The target is a winged helix-turn-helix transcriptional regulator from a Bacillota bacterium.

Target sequence: MRELVRVYKALSDESRLRILAALADTRYGVCDLARHLGLSQPTLSHHLKILRDTGLVSAERDGPSTYCTLNAEAFERYGICIDKLLTRCRQTAWKTTTE

Starting nanobody: QVQLVESGGGLVQAGGSLRLSCAASGRTIRHYAMGWFRQAQGKEREFVATIGGHLGRTYYTNSVKGRFTISRDDATNTVYLQMNSLKPEDTAIYYCAAASGGGGYGYTREGDYGYWGQGTQVTVSS

Nothing here is measured: every structure and every effect on binding comes from a computer prediction.

By the model's reckoning, the G52→L/G106→D variant is a stronger binder than the starting nanobody. In CDR2, G52 only grazes the target's D25, while leucine is long enough to rest against it. Position 106, in CDR3, has no lasting contact either way. Elsewhere, the binder's R30 loses a salt bridge to target E73, and its H31 a hydrogen bond to target T26. The added packing may outweigh those losses, though neither swap is tested alone. Both are kept, and this becomes the template, the best design so far and the base for further swaps.

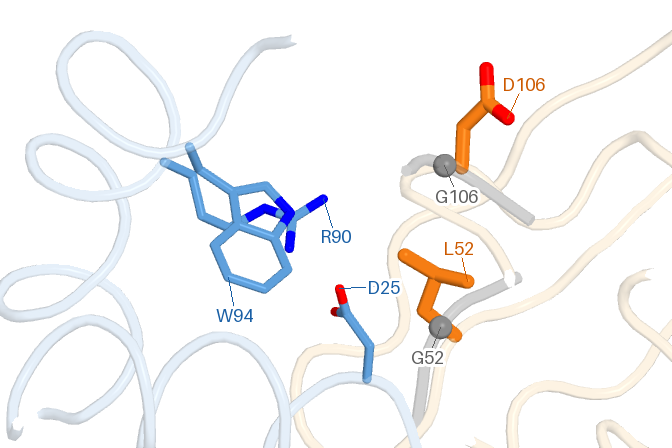
G52→L/G106→D, with old side chains in gray, new ones in orange, and target D25, R90 and W94 in blue. In every panel, a dashed line is a polar contact in that particular model; the description keeps to bonds found in a majority of the models.

With Y32→A/G53→V/G103→N, the binder is predicted to hold the target far less tightly. In the template, Y32 of CDR1 lies against the target's R27 and hydrogen-bonds to it, G53 makes a backbone-to-backbone hydrogen bond with target D25, and G103 brushes target Y28. The variant cannot be placed reliably, so its contacts are unknown. Alanine removes the tyrosine's ring and hydroxyl, and valine may crowd the close approach of the two backbones.

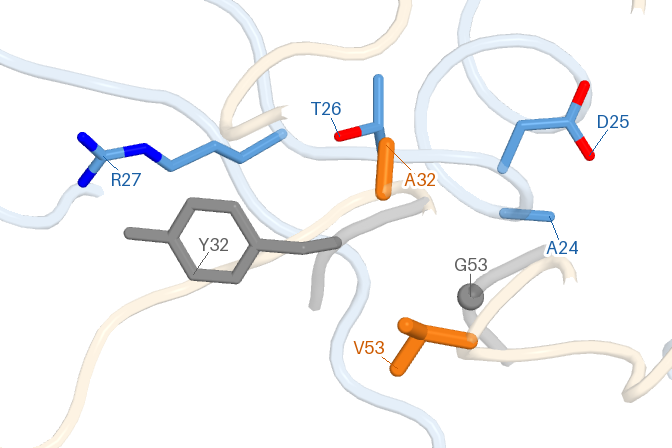
Y32→A/G53→V laid onto the template's pose, beside target A24, D25, T26 and R27.

When it comes to R27→K/H31→Q/Y105→G, predicted binding gets better. The binder's R27 forms salt bridges with target E60 and D62, but sits near the target's own R27, another positive charge. Lysine keeps the E60 bridge and, in this structure, avoids that encounter. Q31 preserves histidine's backbone bond with target R27 and its contact with T69, while G105 gives up tyrosine's packing against target H36 and E99. Less repulsion could contribute, but no swap can be singled out. All three enter the template.

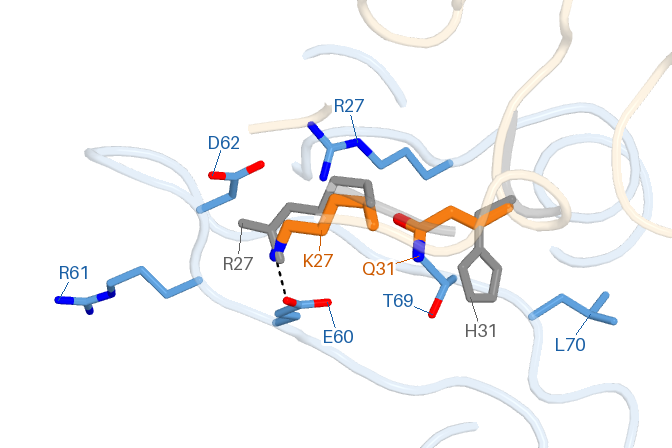
R27→K/H31→Q near target R27, E60, D62 and T69.

For G53→N/G102→N, the predicted outcome is a large loss of affinity. The template's G53 bonds to the backbone of target D25, and its G102 skims target T26, R27, Y28 and D32. No trustworthy arrangement emerges for the variant. Glycine has no side chain and allows unusual backbone angles, so asparagine may not fit at one or both sites.

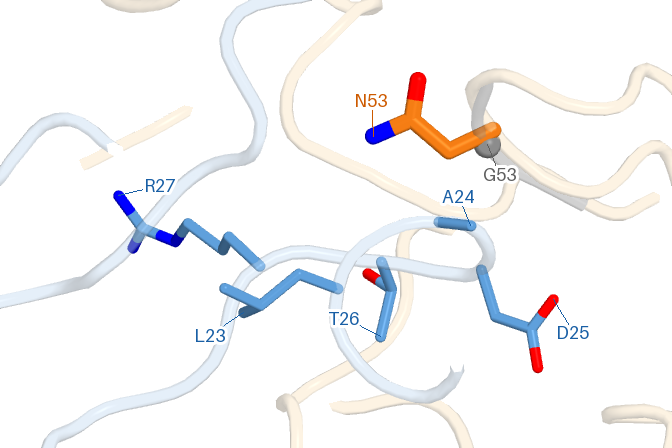
G53→N beside the target stretch from L23 to R27.

L52→S/L55→S is likely a setback for binding, according to the model. S52 still touches target D25. The bigger change is at binder position 55, where leucine nestles among target A24, I82, D83 and R90, and serine instead forms hydrogen bonds with A24, D25 and R90. Polar groups must shed water to bond with each other, so these bonds may not repay the lost nonpolar packing. Both leucines stay.

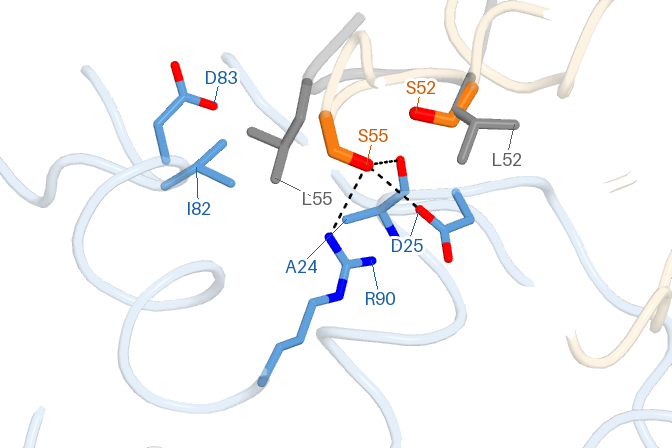
L52→S/L55→S with target A24, D25, I82, D83 and R90.

The model rates the K27→Y/R57→D/G101→Y variant a much weaker binder than the template. Tyrosine cannot replace the salt bridge from K27 to target E60. The binder's R57 lies against the like-charged target R90, so aspartate might seem helpful there, although it would also bring negative charge toward target D25. G101 lightly touches target T26, R27 and D32, perhaps leaving no room for a ring. Without a dependable structure for the variant, these remain guesses.

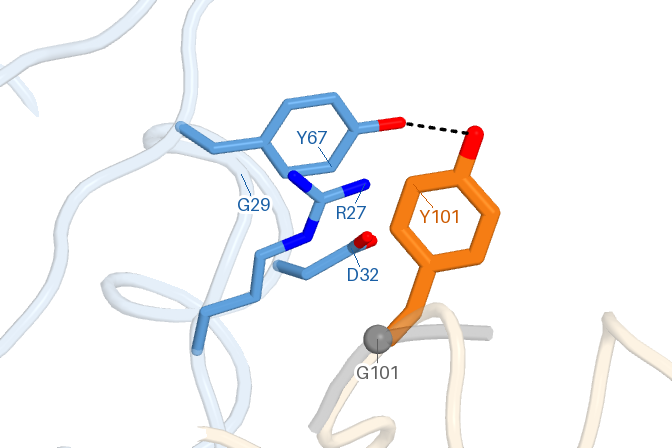
G101→Y among target R27, G29, D32 and Y67.

With H54→R/L55→Y/Y107→S, the modelled binder appears to grip the target much less tightly. All three positions have work to do in the template. H54 contacts target A24 and L70 and bonds to the backbone of each, L55 covers the patch around target I82, and Y107 leans on target T26 while hydrogen-bonding to Y28. The variant finds no convincing fit, possibly because CDR2 gains too much bulk just as CDR3 loses a contact.

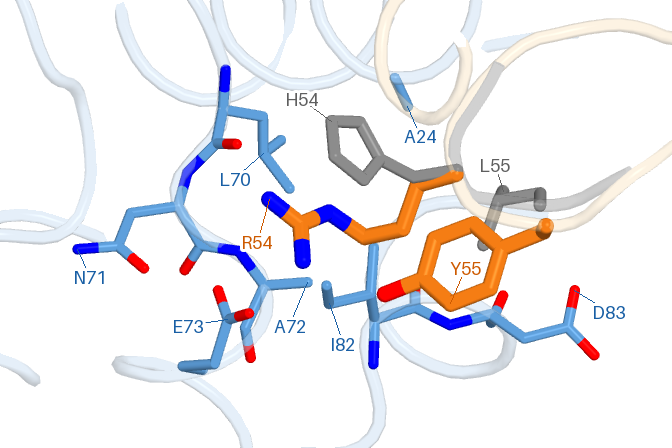
H54→R/L55→Y overlaid on the template's pose, near target A24, L70, I82 and D83.

Now, when it comes to Y32→F/G53→Y, computed binding gets far worse. Phenylalanine keeps the ring that lies against target R27 but lacks tyrosine's hydrogen-bonding hydroxyl. Y53 puts a large ring where the binder's backbone meets target D25, and the model cannot settle on a complex. Valine, asparagine and tyrosine at 53 all accompany large losses, which suggests a need for glycine, though each comes with other swaps.

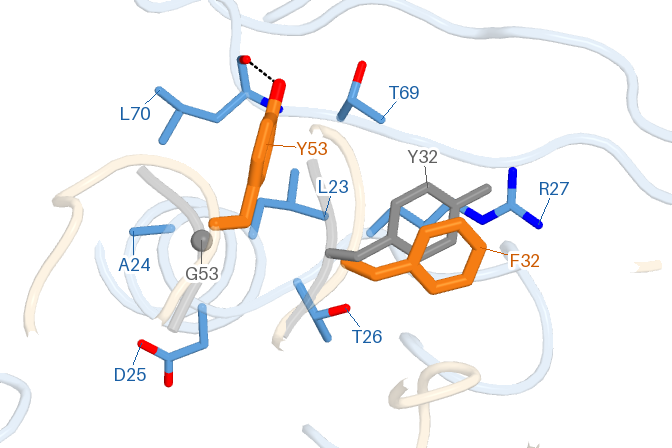
Y32→F/G53→Y with target L23 through R27, T69 and L70.

For R57→L/G101→W, the prediction is a steep drop in affinity. Leucine removes the binder's positive charge next to target R90, while tryptophan puts the largest side chain where G101 skirts target T26, R27 and D32. The new contacts are too uncertain to read, but crowding at 101 would also fit the earlier result with tyrosine.

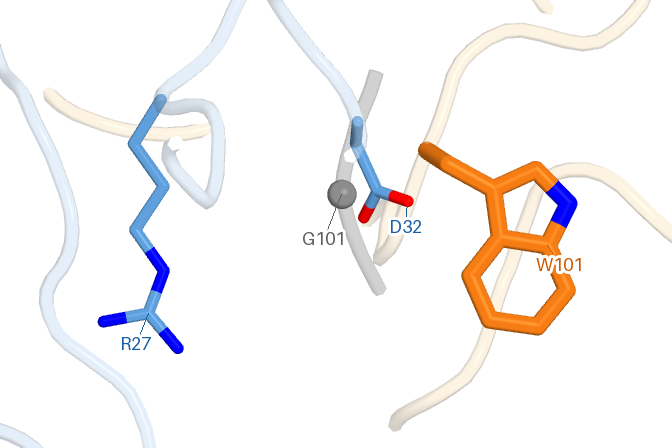
G101→W laid onto the template's pose, beside target R27 and D32.

H54→I/Y59→F/A99→L is likely a wash for predicted binding. I54 keeps the backbone bond with target A24 but trades histidine's contacts with L70 for packing against A72. F59 just reaches target T97, and L99 presses on target T26, which alanine hardly touches. The binder's S100 and G102 gain backbone hydrogen bonds to target R27, while its L55 and Y107 lose their packing against A24 and T26, respectively. Gains and losses may cancel, and the template is unchanged.

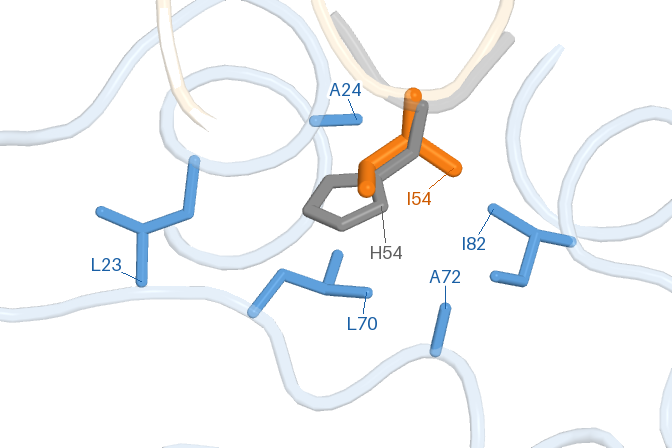
H54→I among target L23, A24, L70, A72 and I82.

By the model's reckoning, the A99→L/Y107→I/G114→P variant binds more strongly than the template. The nanobody shifts on the target. Where Y107 meets target T26 and Y28, I107 lies against W94 and T96 and pairs its backbone with that of K95. L99 also settles against target W94, whose broad ring suits nonpolar side chains. P114, like the glycine it replaces, makes no stable contact.

In the new position, the binder's A33 loses its backbone bonds to target D25 and T26, but its Q31 and S100 gain contacts with target R27, and G101 bonds to T26. Engaging the W94 loop plausibly explains the gain. L99 also appears in the previous, neutral variant, so its value may depend on its neighbors. All three swaps carry forward.

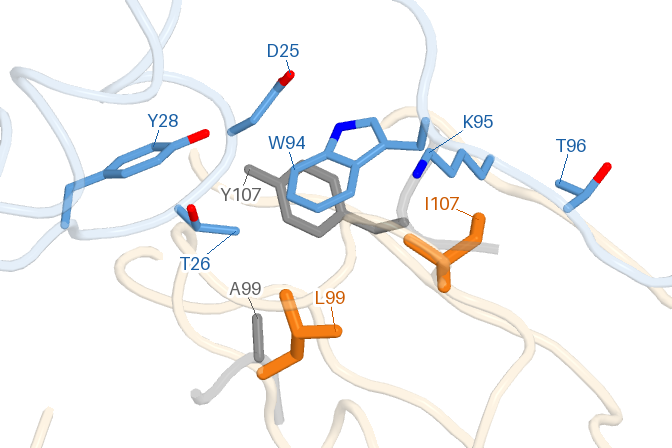
A99→L/Y107→I with target T26, Y28, W94, K95 and T96.

With Y59→F/D112→E, the binder is expected to hold the target more tightly. Y59 has a glancing contact with target W94 and F59 an equally faint one with T96, while position 112 has no steady partner before or after. The binder's Q31 gains a hydrogen bond to target R27, but the swapped residues' own contacts do not explain the result. Both swaps join the template.

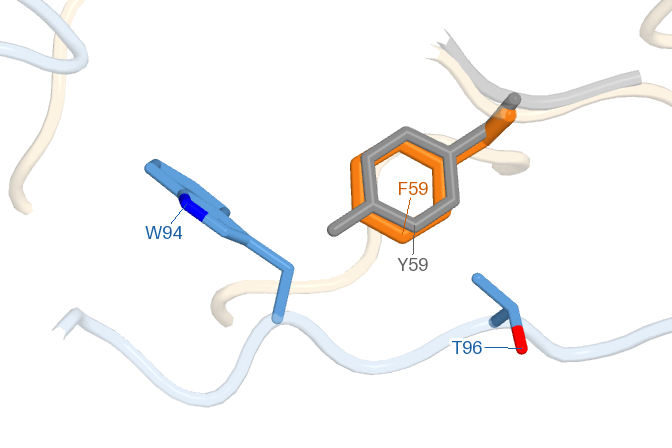
Y59→F near target W94 and T96.

When it comes to G101→Y/G102→F, modelled binding gets much worse. The template's G101 now uses its backbone to bond with target T26 and R27, and G102 passes close to Y28 and D32. The variant has no reliable docked position. Two adjacent rings could well push this stretch of CDR3 away, in keeping with the other aromatic swaps at 101.

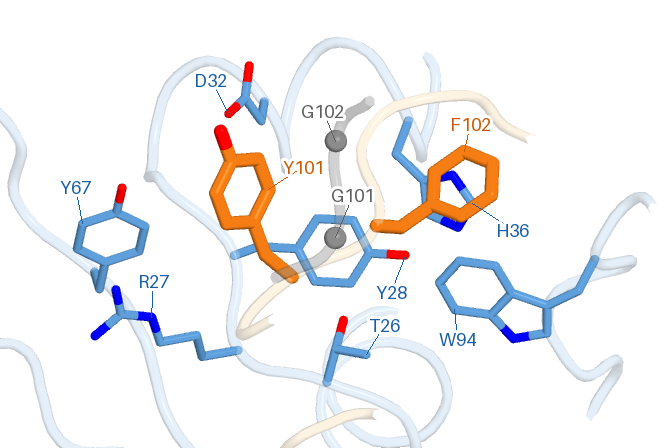
G101→Y/G102→F overlaid on the template's pose, near target T26, R27, Y28 and D32.

For Q31→H/D106→P, the computed outcome is a large loss of affinity. Q31 holds target R27 through hydrogen bonds and packing, and also touches T69. D106, which had no partner when introduced, now rests on target K95 and hydrogen-bonds to T97. The model gives no clear placement for the variant. Histidine at 31 is tolerated in earlier designs, which casts some suspicion on proline and its rigid backbone, but the binder has shifted since then and either swap could be responsible.

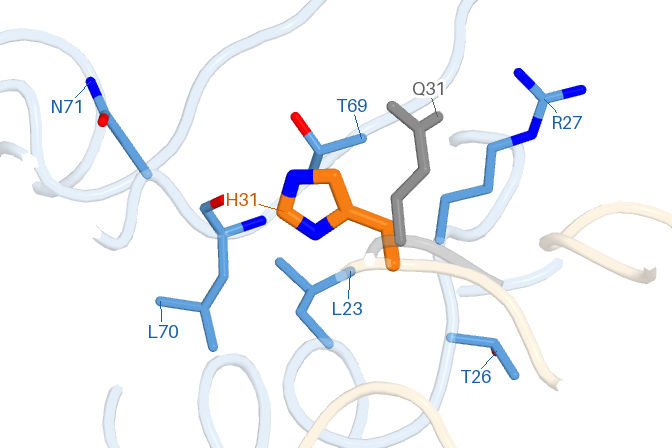
Q31→H laid onto the template's pose, with target T26, R27, T69 and L70.

K27→R/D106→G is likely a major setback for binding, in the model's view. Both lysine and arginine bridge to target E60 and now sit near target R27, though only lysine rests against D62. G106 loses the bond to target T97 and scarcely reaches K95. Farther off, the binder's Q31 loses a hydrogen bond to target R27, and its R57 gives up target D25 and T92 and ends up near the positive R90. This variant and the previous one both remove D106, hinting that it helps secure the shifted binder.

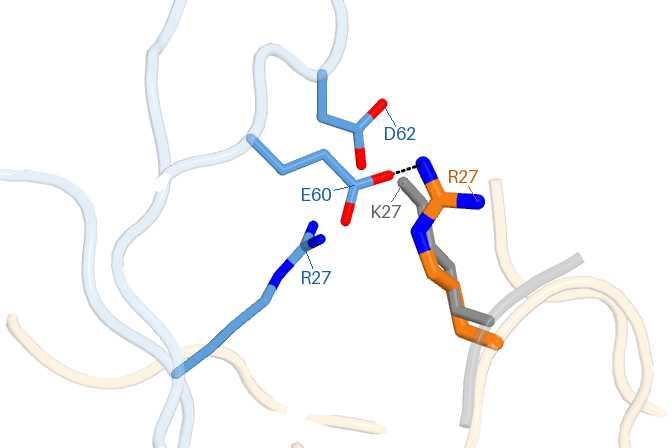
K27→R beside target R27, E60 and D62.

The model judges the K27→G/R30→G/S100→G variant a far weaker binder than the template. G27 loses lysine's contacts with target E60 and D62, and G100 loses serine's hydrogen bond to target R27. Position 30 merely exchanges a faint touch on target A72 for one on A24. The binder's Q31 also loosens its hold on target R27, and its R57 loses the D25 salt bridge. These glycines probably cost useful polar contacts, and may leave the loops too floppy as well.

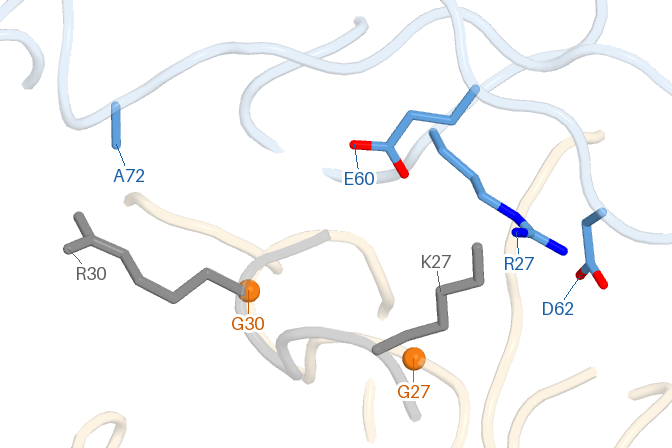
K27→G/R30→G with target R27, E60, D62 and A72.

With Y32→K/L99→I/G102→A, the binder is predicted to attach far less tightly. Lysine replaces the ring that supports target R27 with a charge that could repel it. Isoleucine branches closer to the backbone than leucine and may fit target W94 less well, while alanine adds a methyl group near target Y28 and D32. No credible complex emerges to tell these possibilities apart, and the template stands.

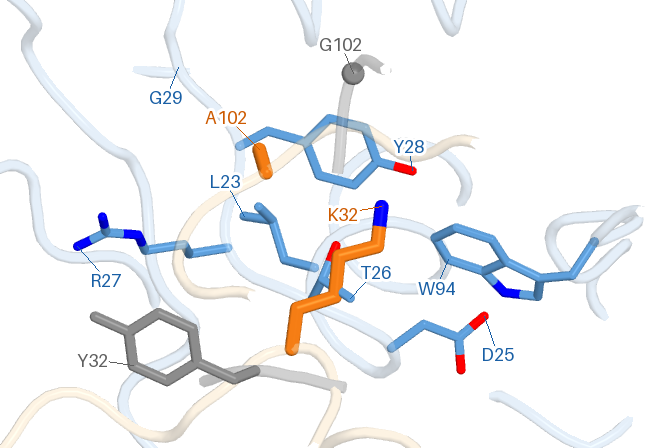
Y32→K/G102→A overlaid on the template's pose, near target T26, R27, Y28 and W94.

The best design overall is the template reached with Y59→F/D112→E. It carries R27→K/H31→Q/G52→L/Y59→F/A99→L/Y105→G/G106→D/Y107→I/D112→E/G114→P and is predicted to bind far better than the starting nanobody, with moderate confidence in the modelled interface.

Its sequence: QVQLVESGGGLVQAGGSLRLSCAASGKTIRQYAMGWFRQAQGKEREFVATILGHLGRTFYTNSVKGRFTISRDDATNTVYLQMNSLKPEDTAIYYCAALSGGGGGDITREGEYPYWGQGTQVTVSS

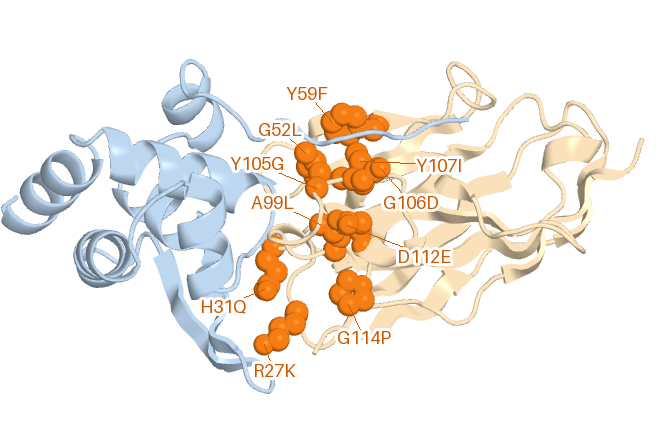
The whole final complex, with the target in pale blue, the binder in pale orange, and side chains that differ from the start as orange spheres.

So what does this target want from a binder? Every variant combines swaps, so the lessons for single positions are inferences. The predictions favor close backbone contact with the target's A24 to R27, where a helix gives way to a loop. Binder positions 31, 53, 54 and 101 supply those hydrogen bonds, with glycine preferred at 53 and 101, and at neighboring 102. Around the target's R27, they favor uncharged hydrogen-bonding partners, namely the binder's Q31, Y32, S100 and Y115. Positive side chains belong opposite the acids, with binder K27 facing target E60 and binder R57 facing target D25.

The predictions also favor medium-sized nonpolar side chains at two patches: binder L55 against target A24 and I82, and binder L52, L99 and I107 around target W94. Beside them, the binder's D106 offers a polar partner for target T97. The things to avoid appear to be bulk at the close-fitting glycines, serine in place of the CDR2 leucines, a positive charge at binder position 32, and stripping away the side chains that hold the target's R27, E60 and T97.